The target is RNA 2',3'-cyclic phosphodiesterase from Bacillaceae, possibly one domain of the protein: MAQHPHYFIGLTVSEEARRDLHTMEQRYSQTLLFKKWVHPQDYHLTLAFLGGSSDSQIEKVKQEVREYVKDVPPFSLALKGVGTFGKKEEPRIFWAGVTDPKELHILQRQVVHACETLGFTFDNKPFRPHITLSRKWKGKGSYQKNVEELQVEKDLTSSSWKVTNCVLFRTHLDRTPKYEIMATFPFGNVEEE

The starting binder is a nanobody, numbered here sequentially along the chain shown: QVQLVESGGGSVQAGGSLRLSCAASGSIEYFFYMGWYRQAPGKQRELVAAIYFLSNINYADFVKGRFTISRDNAKNTVYLQMNSLKPEDTAVYYCKADDTEDDTGDADDVYWGQGTQVTVSS

Here is the predicted structure of the unmutated complex.
């Protein structure tokens, strides 16, 4: 077992988006039968996963990420639809999507590059922004058939919110909600919207 | 339930190379991580390399620079390319798939292969 806490860099969601996601969870959790639904205080969009990391590595991460994101322009996000990863009949991840501004990809690239300067390694898998809602389909029959029969709303949307920072999260295995914000990295030159 | 089968082990002289493969019986792309561990006689099992769902790759300090982990999600296979092998690398190498996203250690979400022997002679 890894001895160091796990960390990742990501985005929080607005309070309105959190409520919208939680409302969807409450409406569908008894009919879309997944093993685990994410606690509302744990909804997030991951930019880069760091895994188990030492205190000294994390202090360097904080310094480099702050520097690398300082000039990223603020941008807006909104919830946009739902989807799955894994087999369509038996998905492993059920997620909410977001709008896809160029600035989100710029931010993610800057975060990954900051971490790479510190020796973190990432494969070339494409960035697929999403907010995980639940994991591991456990329902009877296929997920796809259950969704069609229930006529689940396919177009989750919300009011937009402004993204002006990203954060470092630490995972706490012994509690729910399990993610703690360890640092906040504002985008530089942020002015009144 | 996922089953993991390692292959590619064998005997080589110091300085040589081996490529280990871990074939999974089902989709592994969205597991929390896939990894290689090793266990030498009389020692505890230790991490060699891991590749995470979110693309982060972690190497143990003792193998950094000599080994490369990669995956082919279409074939549900994870690889360990081992170069510049040393006698100290002699061990049984195990593939691990871990779907315990929050690192709780739930045994129902962790899968191990049966291992493949690597022997490096001086």
């Amino acid at each position: 077992m890894a001895q160091h806490p796990h960390y990742f860099i990501g985005l929080t969601v607005s309070e309105e988006a959190r409520r919208d996601l939680h409302t969807m969870e409450q409406r569908y959790s008894q009919t879309l039968l997944f093993k685990k639904w994410v606690h509302p205080q744990d909804y997030h969009l991951t930019l880069a996963f760091l895994g188990g990391s030492s205190d000294s590595q994390i202090e360097k991460v904080k310094q480099e990420v702050r520097e690398y994101v300082k000039d990223v322009p603020p941008f807006s996000l909104a919830l946009k639809g739902v989807g799955t990863f894994g087999k369509k009949e038996e998905p492993r991840i059920f997620w909410a999507g977001v709008t896809d501004p160029k600035e989100l990809h710029i931010l993610q690239r800057q975060v990954v590059h900051a971490c790479e300067t510190l020796g973190f390694t990432f494969d070339n898998k494409p960035f697929r922004p999403h907010i995980t809602l639940s994991r591991k389909w456990k329902g009877k029959g296929s997920y796809q058939k259950n969704v069609e029969e229930l006529q689940v709303e396919k177009d989750l949307t919300s009011s937009s919110w402004k993204v002006t920072n990203c954060v470092l999260f630490r995972t706490h295995l012994d509690r729910t909600p399990k993610y703690e914000i360890m640092a906040t990295f504002p985008f530089g030159n942020v002015e009144e919207e | 339930q996922v089953q993991l089968v390692e292959s590619g082990g064998g005997s080589v002289q110091a300085g040589g190379s081996l490529r280990l493969s871990c074939a999974a019986s089902g989709s592994i792309e969205y597991f929390f991580y896939m990894g290689w561990y090793r266990q030498a006689p009389g020692k505890q099992r230790e991490l060699v390399a891991a590749i995470y769902f979110l693309s982060n790759i972690n190497y143990a300090d003792f193998v950094k620079g000599r080994f490369t982990i990669s995956r082919d999600n279409a074939k549900n296979t994870v690889y360990l390319q081992m170069n510049s092998l040393k006698p100290e690398d002699t061990a049984v190498y195990y593939c691990k798939a871990d779907d315990t996203e929050d690192d709780t250690g739930d045994a129902d979400d962790v899968y191990w292969g049966q291992g493949t022997q690597v022997t490096v002679s001086s």

The structures, and the direction in which each change moves binding, are computed predictions that no measurement has confirmed.

The starting design is the first running best, and the first design makes three replacements in it: Y52V and L54Y in CDR2, and D99T in CDR3. Y52 packs against F49 of the target, L54 against T46 and F49, and D99 forms a salt bridge with target R92 while its backbone hydrogen-bonds to K136. If Y52V, L54Y and D99T are made together, the binder is predicted to bind the target much worse, so none is kept. The model gives no reliable pose for this variant, so its new contacts can't be read. One likely cost is the negative charge of D99, which threonine can't offer to R92.

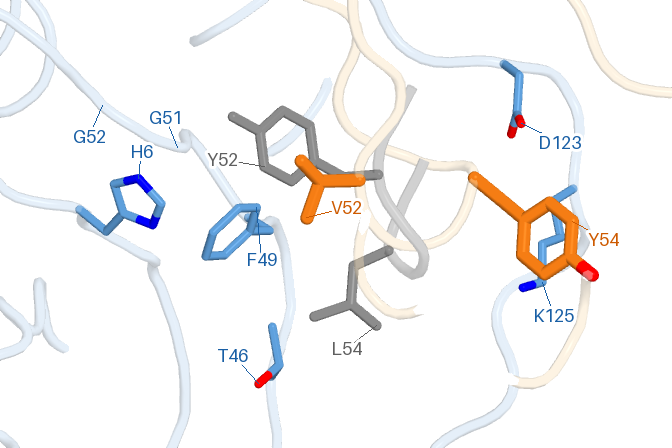
L54Y and Y52V, with the variant laid onto the earlier design's pose, near target residues T46, F49 and D123; old side chains are gray, new ones orange and the target's blue. Here and below, any dashes link polar atoms that lie close in one sampled model; the description keeps to bonds found in a majority of the models.

The next design pairs S55G with N58E, both in CDR2. S55 packs on target F122, shares a backbone-to-backbone hydrogen bond with D123 and makes a further hydrogen bond to D123; N58 has no lasting contact with the target. The model suggests that S55G with N58E leaves affinity for the target about where it was, and the running best stands. G55 keeps the backbone pairing with D123, and E58 only grazes G52. The surviving backbone bond may be the part of the S55 contact that matters most.

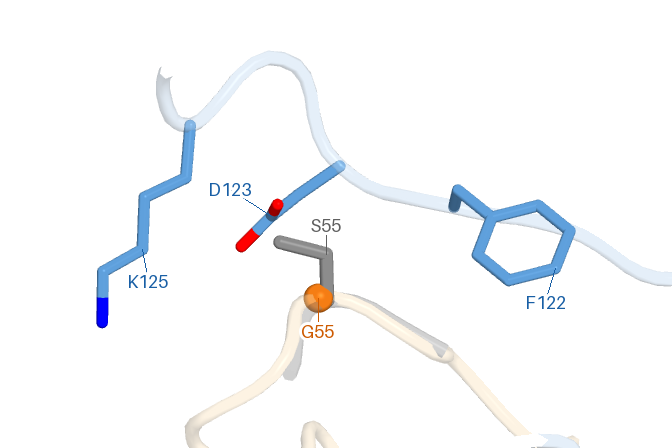
S55G beside target residues F122, D123 and K125.

F32V in CDR1 comes together with Y52L in CDR2. F32 packs on H6 and F49 of the target, and Y52 on the same F49. The complex between the target and the F32V, Y52L variant is predicted to bind far less tightly than the running best, so both aromatics stay. The variant's pose is too uncertain to interpret, but two aliphatic side chains in place of two aromatic rings probably cover F49 less well.

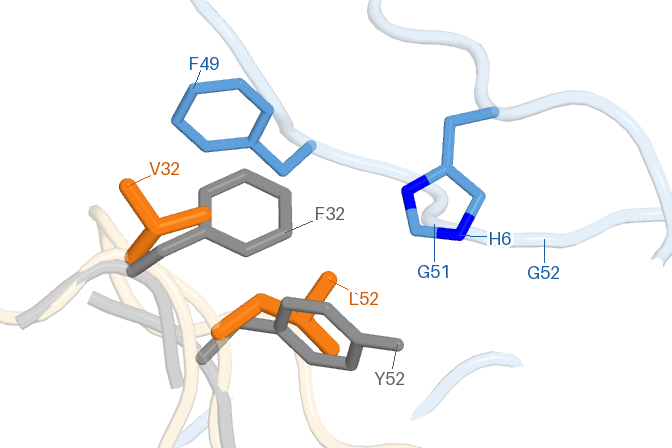
Y52L and F32V near target residues H6, F49, G51 and G52.

Another design makes three replacements: Y52H and L54T in CDR2, and T104I in CDR3. Y52 and L54 meet at target F49, with L54 also reaching T46, while T104 makes only slight contact with L173. If Y52H, L54T and T104I are tested together, the design is predicted to come out behind the running best, and it is dropped. Again no trustworthy pose emerges. Histidine is smaller than tyrosine and may fill the space by F49 less completely, though the three effects can't be separated.

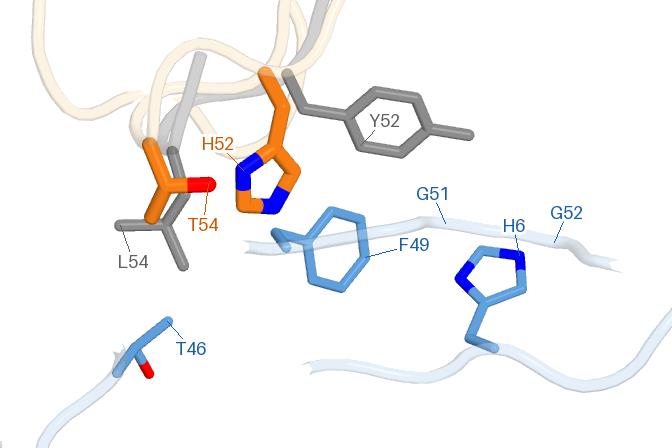
L54T and Y52H near target residues H6, T46, F49 and G51.

Y30F and F31H in CDR1 are now combined with D99G in CDR3. Y30 packs on F85, G86 and R92 of the target and hydrogen-bonds to R128; F31 packs on R92, and D99 is salt-bridged to that same arginine. Together, Y30F, F31H and D99G appear to impair binding to the target badly, by the model's prediction, and the running best is unchanged. The pose is unresolved. As with D99T, removing the acid that faces R92 is a plausible contributor.

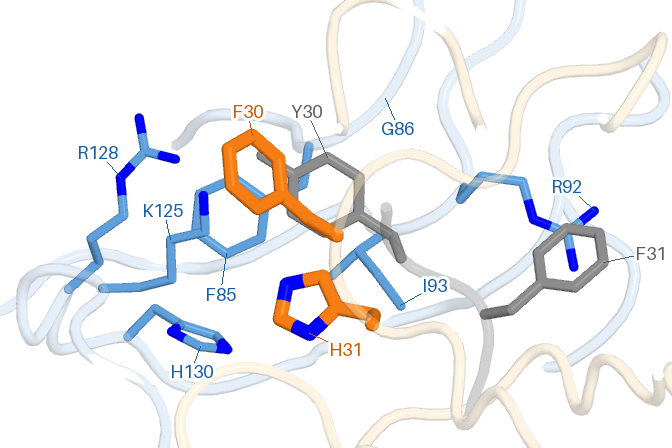
Y30F and F31H near target residues F85, G86, R92 and R128.

F31E in CDR1 joins N56I in CDR2. F31 lies against target R92, and N56 packs on F49, L50 and F122. A note re F31E with N56I: the pair is predicted to weaken affinity for the target greatly, and neither is carried forward. On charge alone, an acid beside R92 might look attractive, so simple electrostatics doesn't account for the result. Without a dependable pose, the contacts don't explain it either.

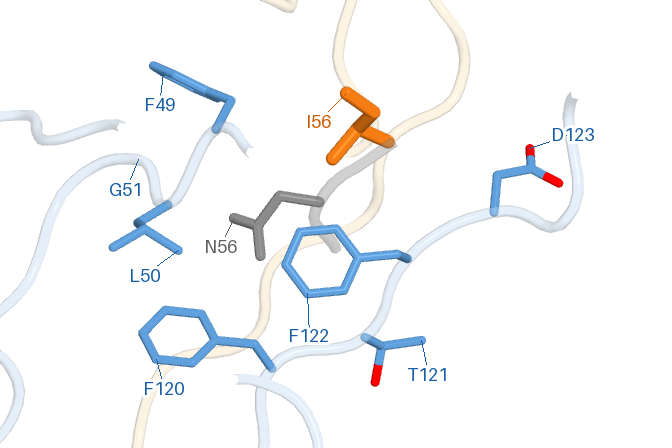
N56I near target residues F49, L50, T121 and F122.

Two neighbors in CDR1 change next, F31H and F32P. F31 packs on R92 of the target and F32 on H6 and F49. If F31H and F32P are made, the binder is predicted to bind the target much worse, and the running best keeps both phenylalanines. The model doesn't settle on a pose. Proline has no aromatic ring to set against H6 and F49, and it also stiffens the backbone, so F32P is a reasonable suspect, but the pair was not split.

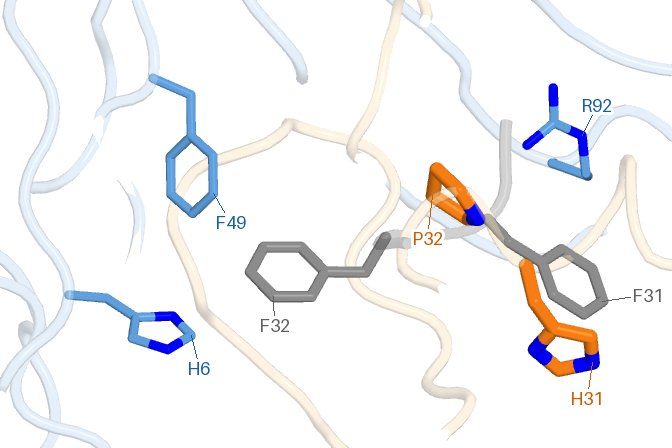
F32P and F31H near target residues H6, F49 and R92.

The next design replaces two adjacent CDR2 residues with glycine, S55G and N56G. S55 contacts F122 and D123 of the target, as before, and N56 packs on F49, L50 and F122. The model suggests that S55G with N56G leaves affinity for the target far higher than before, so both are carried forward in a new running best. G55 retains the backbone pairing with D123, while G56 touches F49, T121 and F122 only lightly. Nearby, Y52 now packs on G51, and the N58 side chain hydrogen-bonds to the backbone of L50. Taking away bulk at 56 may let these neighbors settle closer. S55G made little difference when paired with N58E, which points toward N56G without proving it.

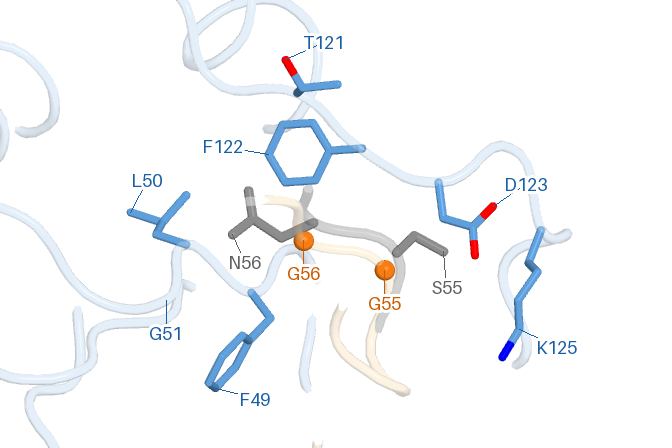
N56G and S55G near target residues F49, L50, F122 and D123.

On that background come L54T and Y59W in CDR2 and D106E in CDR3. L54 now packs on target F49 alone, Y59 grazes T121, and D106 forms a salt bridge with K35. The complex between the target and the L54T, Y59W, D106E variant is predicted to bind far less tightly than the running best, which stays as it is. D106E even preserves the negative charge, and with no reliable pose, the contacts leave the size of this loss unexplained.

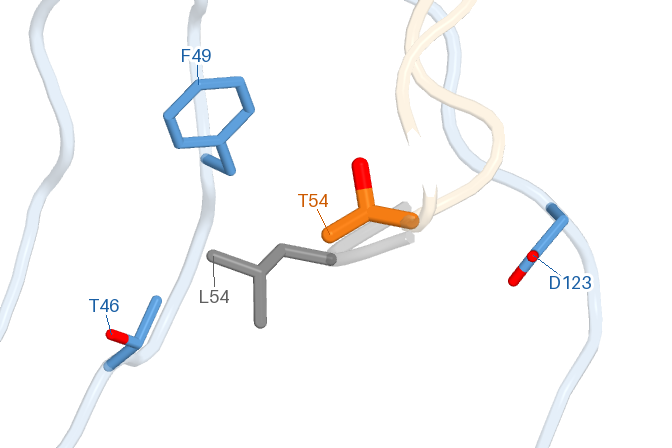
L54T near target residues T46, F49 and D123.

Y52T and F53Y in CDR2 are tried with D109W in CDR3. Y52 packs on H6, F49 and G51 of the target, F53 on F85 and I93, and D109 is salt-bridged to K35 and K136. If Y52T, F53Y and D109W are tested together, the design is expected to come out far behind the running best, and it is set aside. T52 keeps only F49, Y53 keeps I93 but loses F85, and W109 packs on the two lysines without a charge to offer them. The shrinkage at 52, which gives up H6 and G51, is one likely cause.

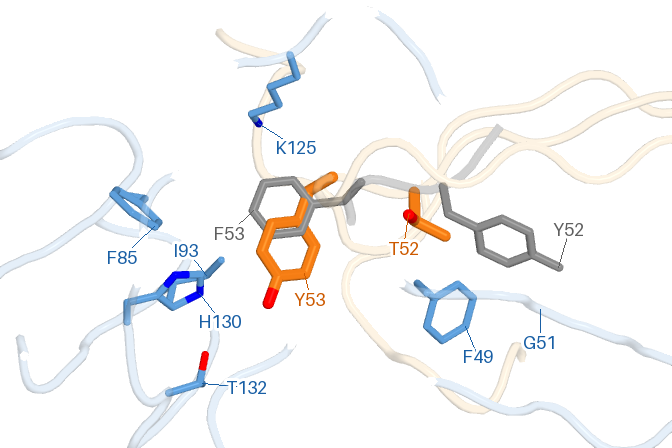
F53Y and Y52T near target residues F49, G51, F85 and I93.

Y30F and F31Y in CDR1 accompany N58D in CDR2. Y30 packs on F85, G86 and R92 of the target, F31 packs on R92, and the N58 side chain hydrogen-bonds to the backbones of L50 and G52 while packing on G51. Together, Y30F, F31Y and N58D appear to impair binding to the target, according to the prediction, and the running best holds. F30 and Y31 reproduce the old packing, but D58 keeps only G52, and in CDR3, E101 and D102 lose contacts with K178 and K136. Those lost polar contacts may account for the drop.

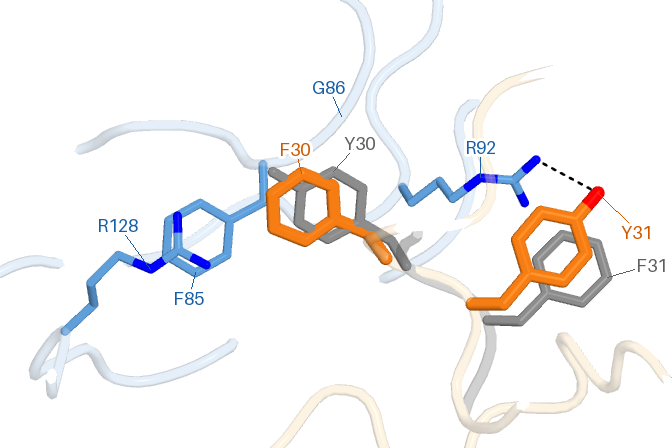
Y30F and F31Y near target residues F85, G86, R92 and R128.

Y30S in CDR1, Y59T in CDR2 and D103F in CDR3 form the next set. Y30 packs on target F85, G86 and R92, Y59 brushes T121, and D103 is salt-bridged to K36. A note re Y30S, Y59T and D103F: together they are predicted to weaken affinity for the target greatly, and none is kept. S30 still reaches F85 and R92, T59 makes no steady contact, and F103 packs on H6 and L173. Exchanging an acid that faces a lysine for a neutral ring is a probable cost.

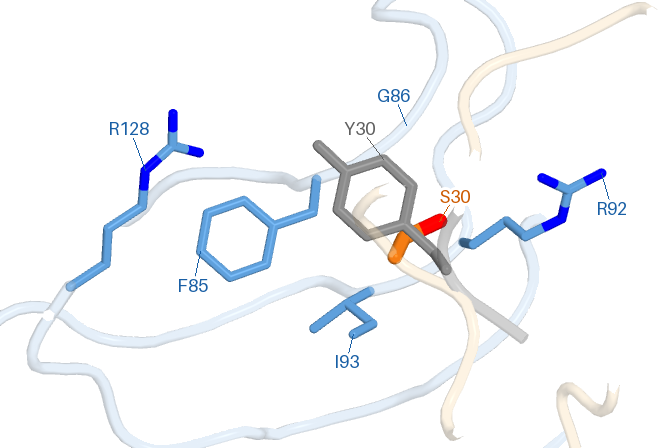
Y30S near target residues F85, G86, R92 and I93.

F32Y in CDR1 is combined with G56N, which restores the starting residue in CDR2. F32 packs on H6 and F49 of the target; G56 makes only light contact with F49, T121 and F122. If F32Y and G56N are made, the binder is predicted to bind the target much worse, so F32 and G56 remain. Y32 hydrogen-bonds to H6 and still packs on F49, and N56 regains F49, L50 and F122, but N58 loses its contacts with L50 and G51. More contacts at 56 don't mean better predicted binding; the added bulk may displace N58.

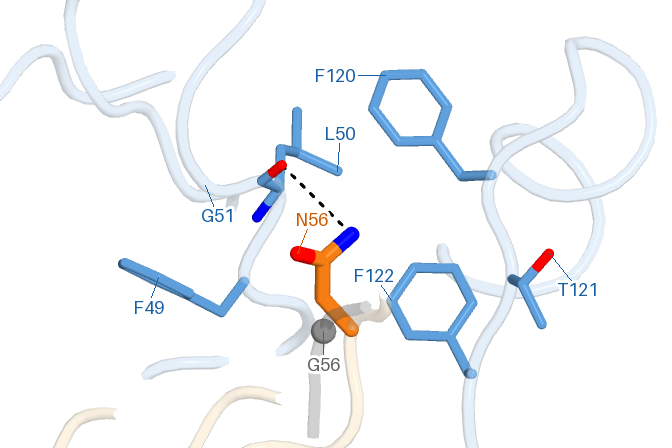
G56N near target residues F49, L50, T121 and F122.

L54E in CDR2 is paired with T100I in CDR3. L54 packs on target F49, and T100 has no steady contact. The model suggests that L54E with T100I leaves affinity for the target higher than before, and both join the running best. E54 still packs on F49, while I100 now packs on K35, R135 and K136, and the neighboring E101 picks up a hydrogen bond to H6. The new contact surface from isoleucine is a likely benefit, although L54E can't be judged separately.

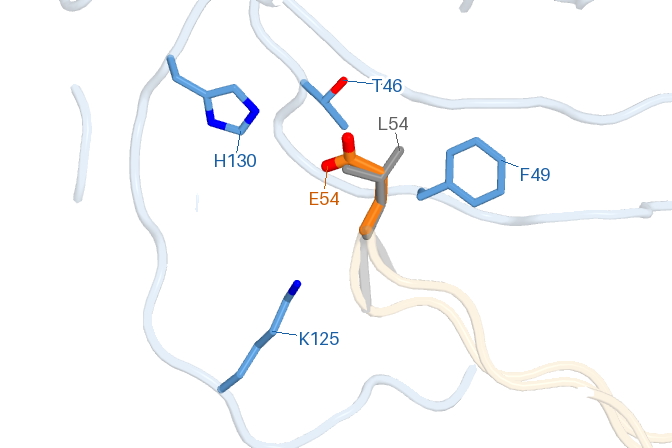
L54E near target residues T46, F49, K125 and H130.

F32I in CDR1, I57M in CDR2 and D103S in CDR3 come next. F32 packs on H6 and F49 of the target, I57 pairs its backbone with that of T121 and packs on T121 and F122, and D103 has no steady contact in this running best. The complex between the target and the F32I, I57M, D103S variant is predicted to bind far less tightly than the running best, which is retained. M57 holds the T121 pairing and S103 only skims L173, but I32 leaves H6 and F49 for R135. Losing the aromatic ring from that site is the most visible change.

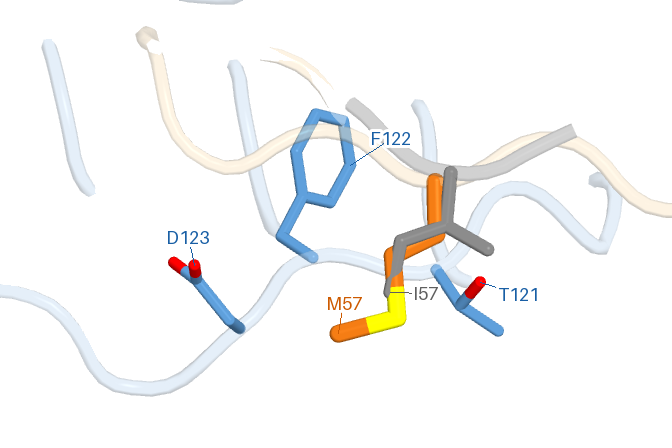
I57M near target residues T121, F122 and D123.

Y30F in CDR1 and Y52F in CDR2 are combined with D109N in CDR3. Y30 packs on target F85, G86 and R92; Y52 hydrogen-bonds to H6 and packs on H6, F49 and G51; D109 is salt-bridged to K35 and K136. If Y30F, Y52F and D109N are tested together, the design is predicted to come out about level with the running best, which is not replaced. Both phenylalanines keep the packing, F52 gives up the hydrogen bond to H6, and N109 loses both lysines. The preserved aromatic packing may offset much of the lost polar contact.

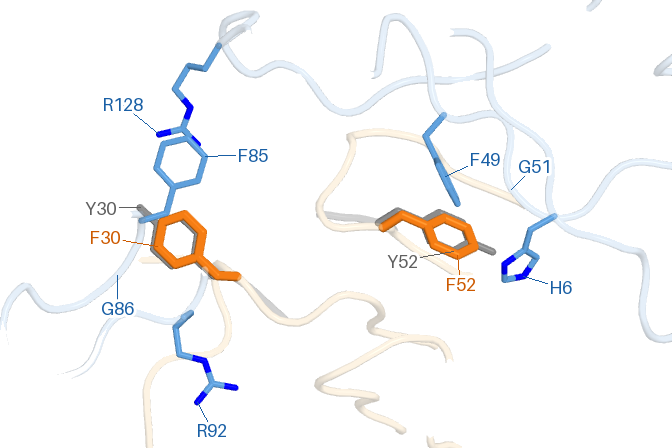
Y30F and Y52F near target residues H6, F49, F85 and R92.

Y30G and F31L in CDR1 are made with A107P in CDR3. Y30 packs on F85, G86 and R92 of the target, F31 packs on R92, and A107 has no steady contact. Together, Y30G, F31L and A107P appear, in the model, to improve binding to the target, and all three are carried forward. G30 only skims R92, I93 and R135, L31 still packs on R92, and P107 remains without steady contact. The backbones of S27 and E29 now hydrogen-bond to R92, and E29 forms a salt bridge with R128. Small, flexible glycine may let this loop sit closer to the target, though the three replacements were never separated.

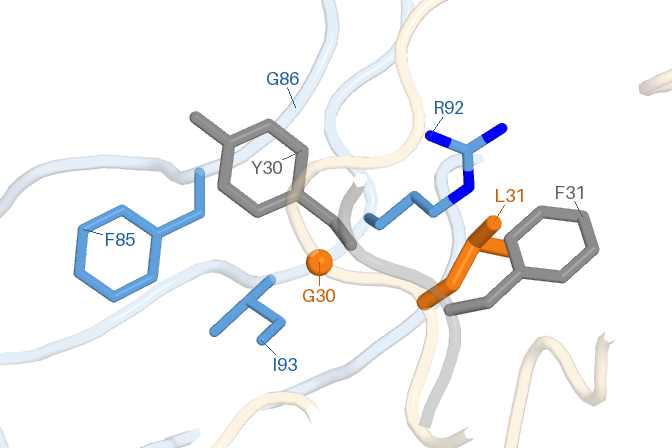
Y30G and F31L near target residues F85, G86, R92 and I93.

This last design is the overall best, predicted to bind far better than the starting one, and it carries Y30G, F31L, L54E, S55G, N56G, T100I and A107P: QVQLVESGGGSVQAGGSLRLSCAASGSIEGLFYMGWYRQAPGKQRELVAAIYFEGGINYADFVKGRFTISRDNAKNTVYLQMNSLKPEDTAVYYCKADDIEDDTGDPDDVYWGQGTQVTVSS

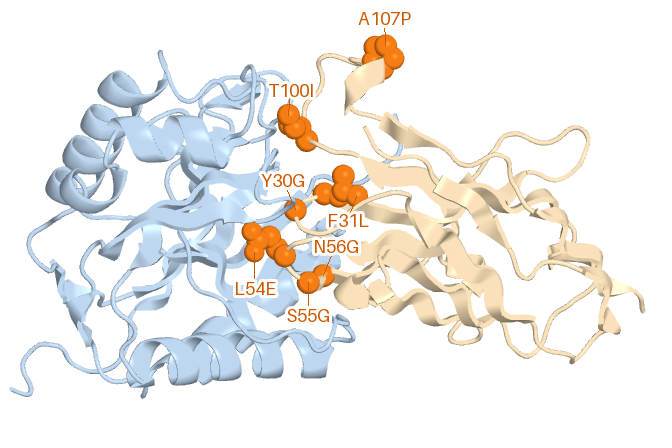
The whole final complex, with the target in pale blue, the binder in pale orange and the side chains that differ from the start as orange spheres.

What the predictions favor is, first, aromatic packing around H6 and F49 of the target. F32 sits there, and valine, proline, tyrosine and isoleucine all came with large predicted losses, always alongside other replacements. Position 52 wants a large aromatic: phenylalanine was tolerated in a set that came out level, whereas valine, leucine, histidine and threonine appeared only in losing sets.

Second, the turn at 55 and 56 favors glycine. G55 keeps its backbone bond to D123, and both asparagine and isoleucine at 56 appeared in sets that fell far behind a glycine or asparagine predecessor. Beside it, glutamate at 54 does well together with isoleucine at 100, while tyrosine and threonine at 54 came with losses.

Third, the target offers a basic surface, with R92, K35, K36, K136 and K178, and the binder's CDR3 answers with acids. D99 is best left alone, since both sets that removed it lost heavily. Not every acid is equally critical: D109N came out level in its set, but D109W did not. Among these acids, I100 adds useful nonpolar packing.

Finally, the CDR1 tip near R92 favors glycine at 30 with leucine at 31; histidine and glutamate at 31 are better avoided. Since nearly every lesson comes from combined replacements, testing them singly would be the natural next step.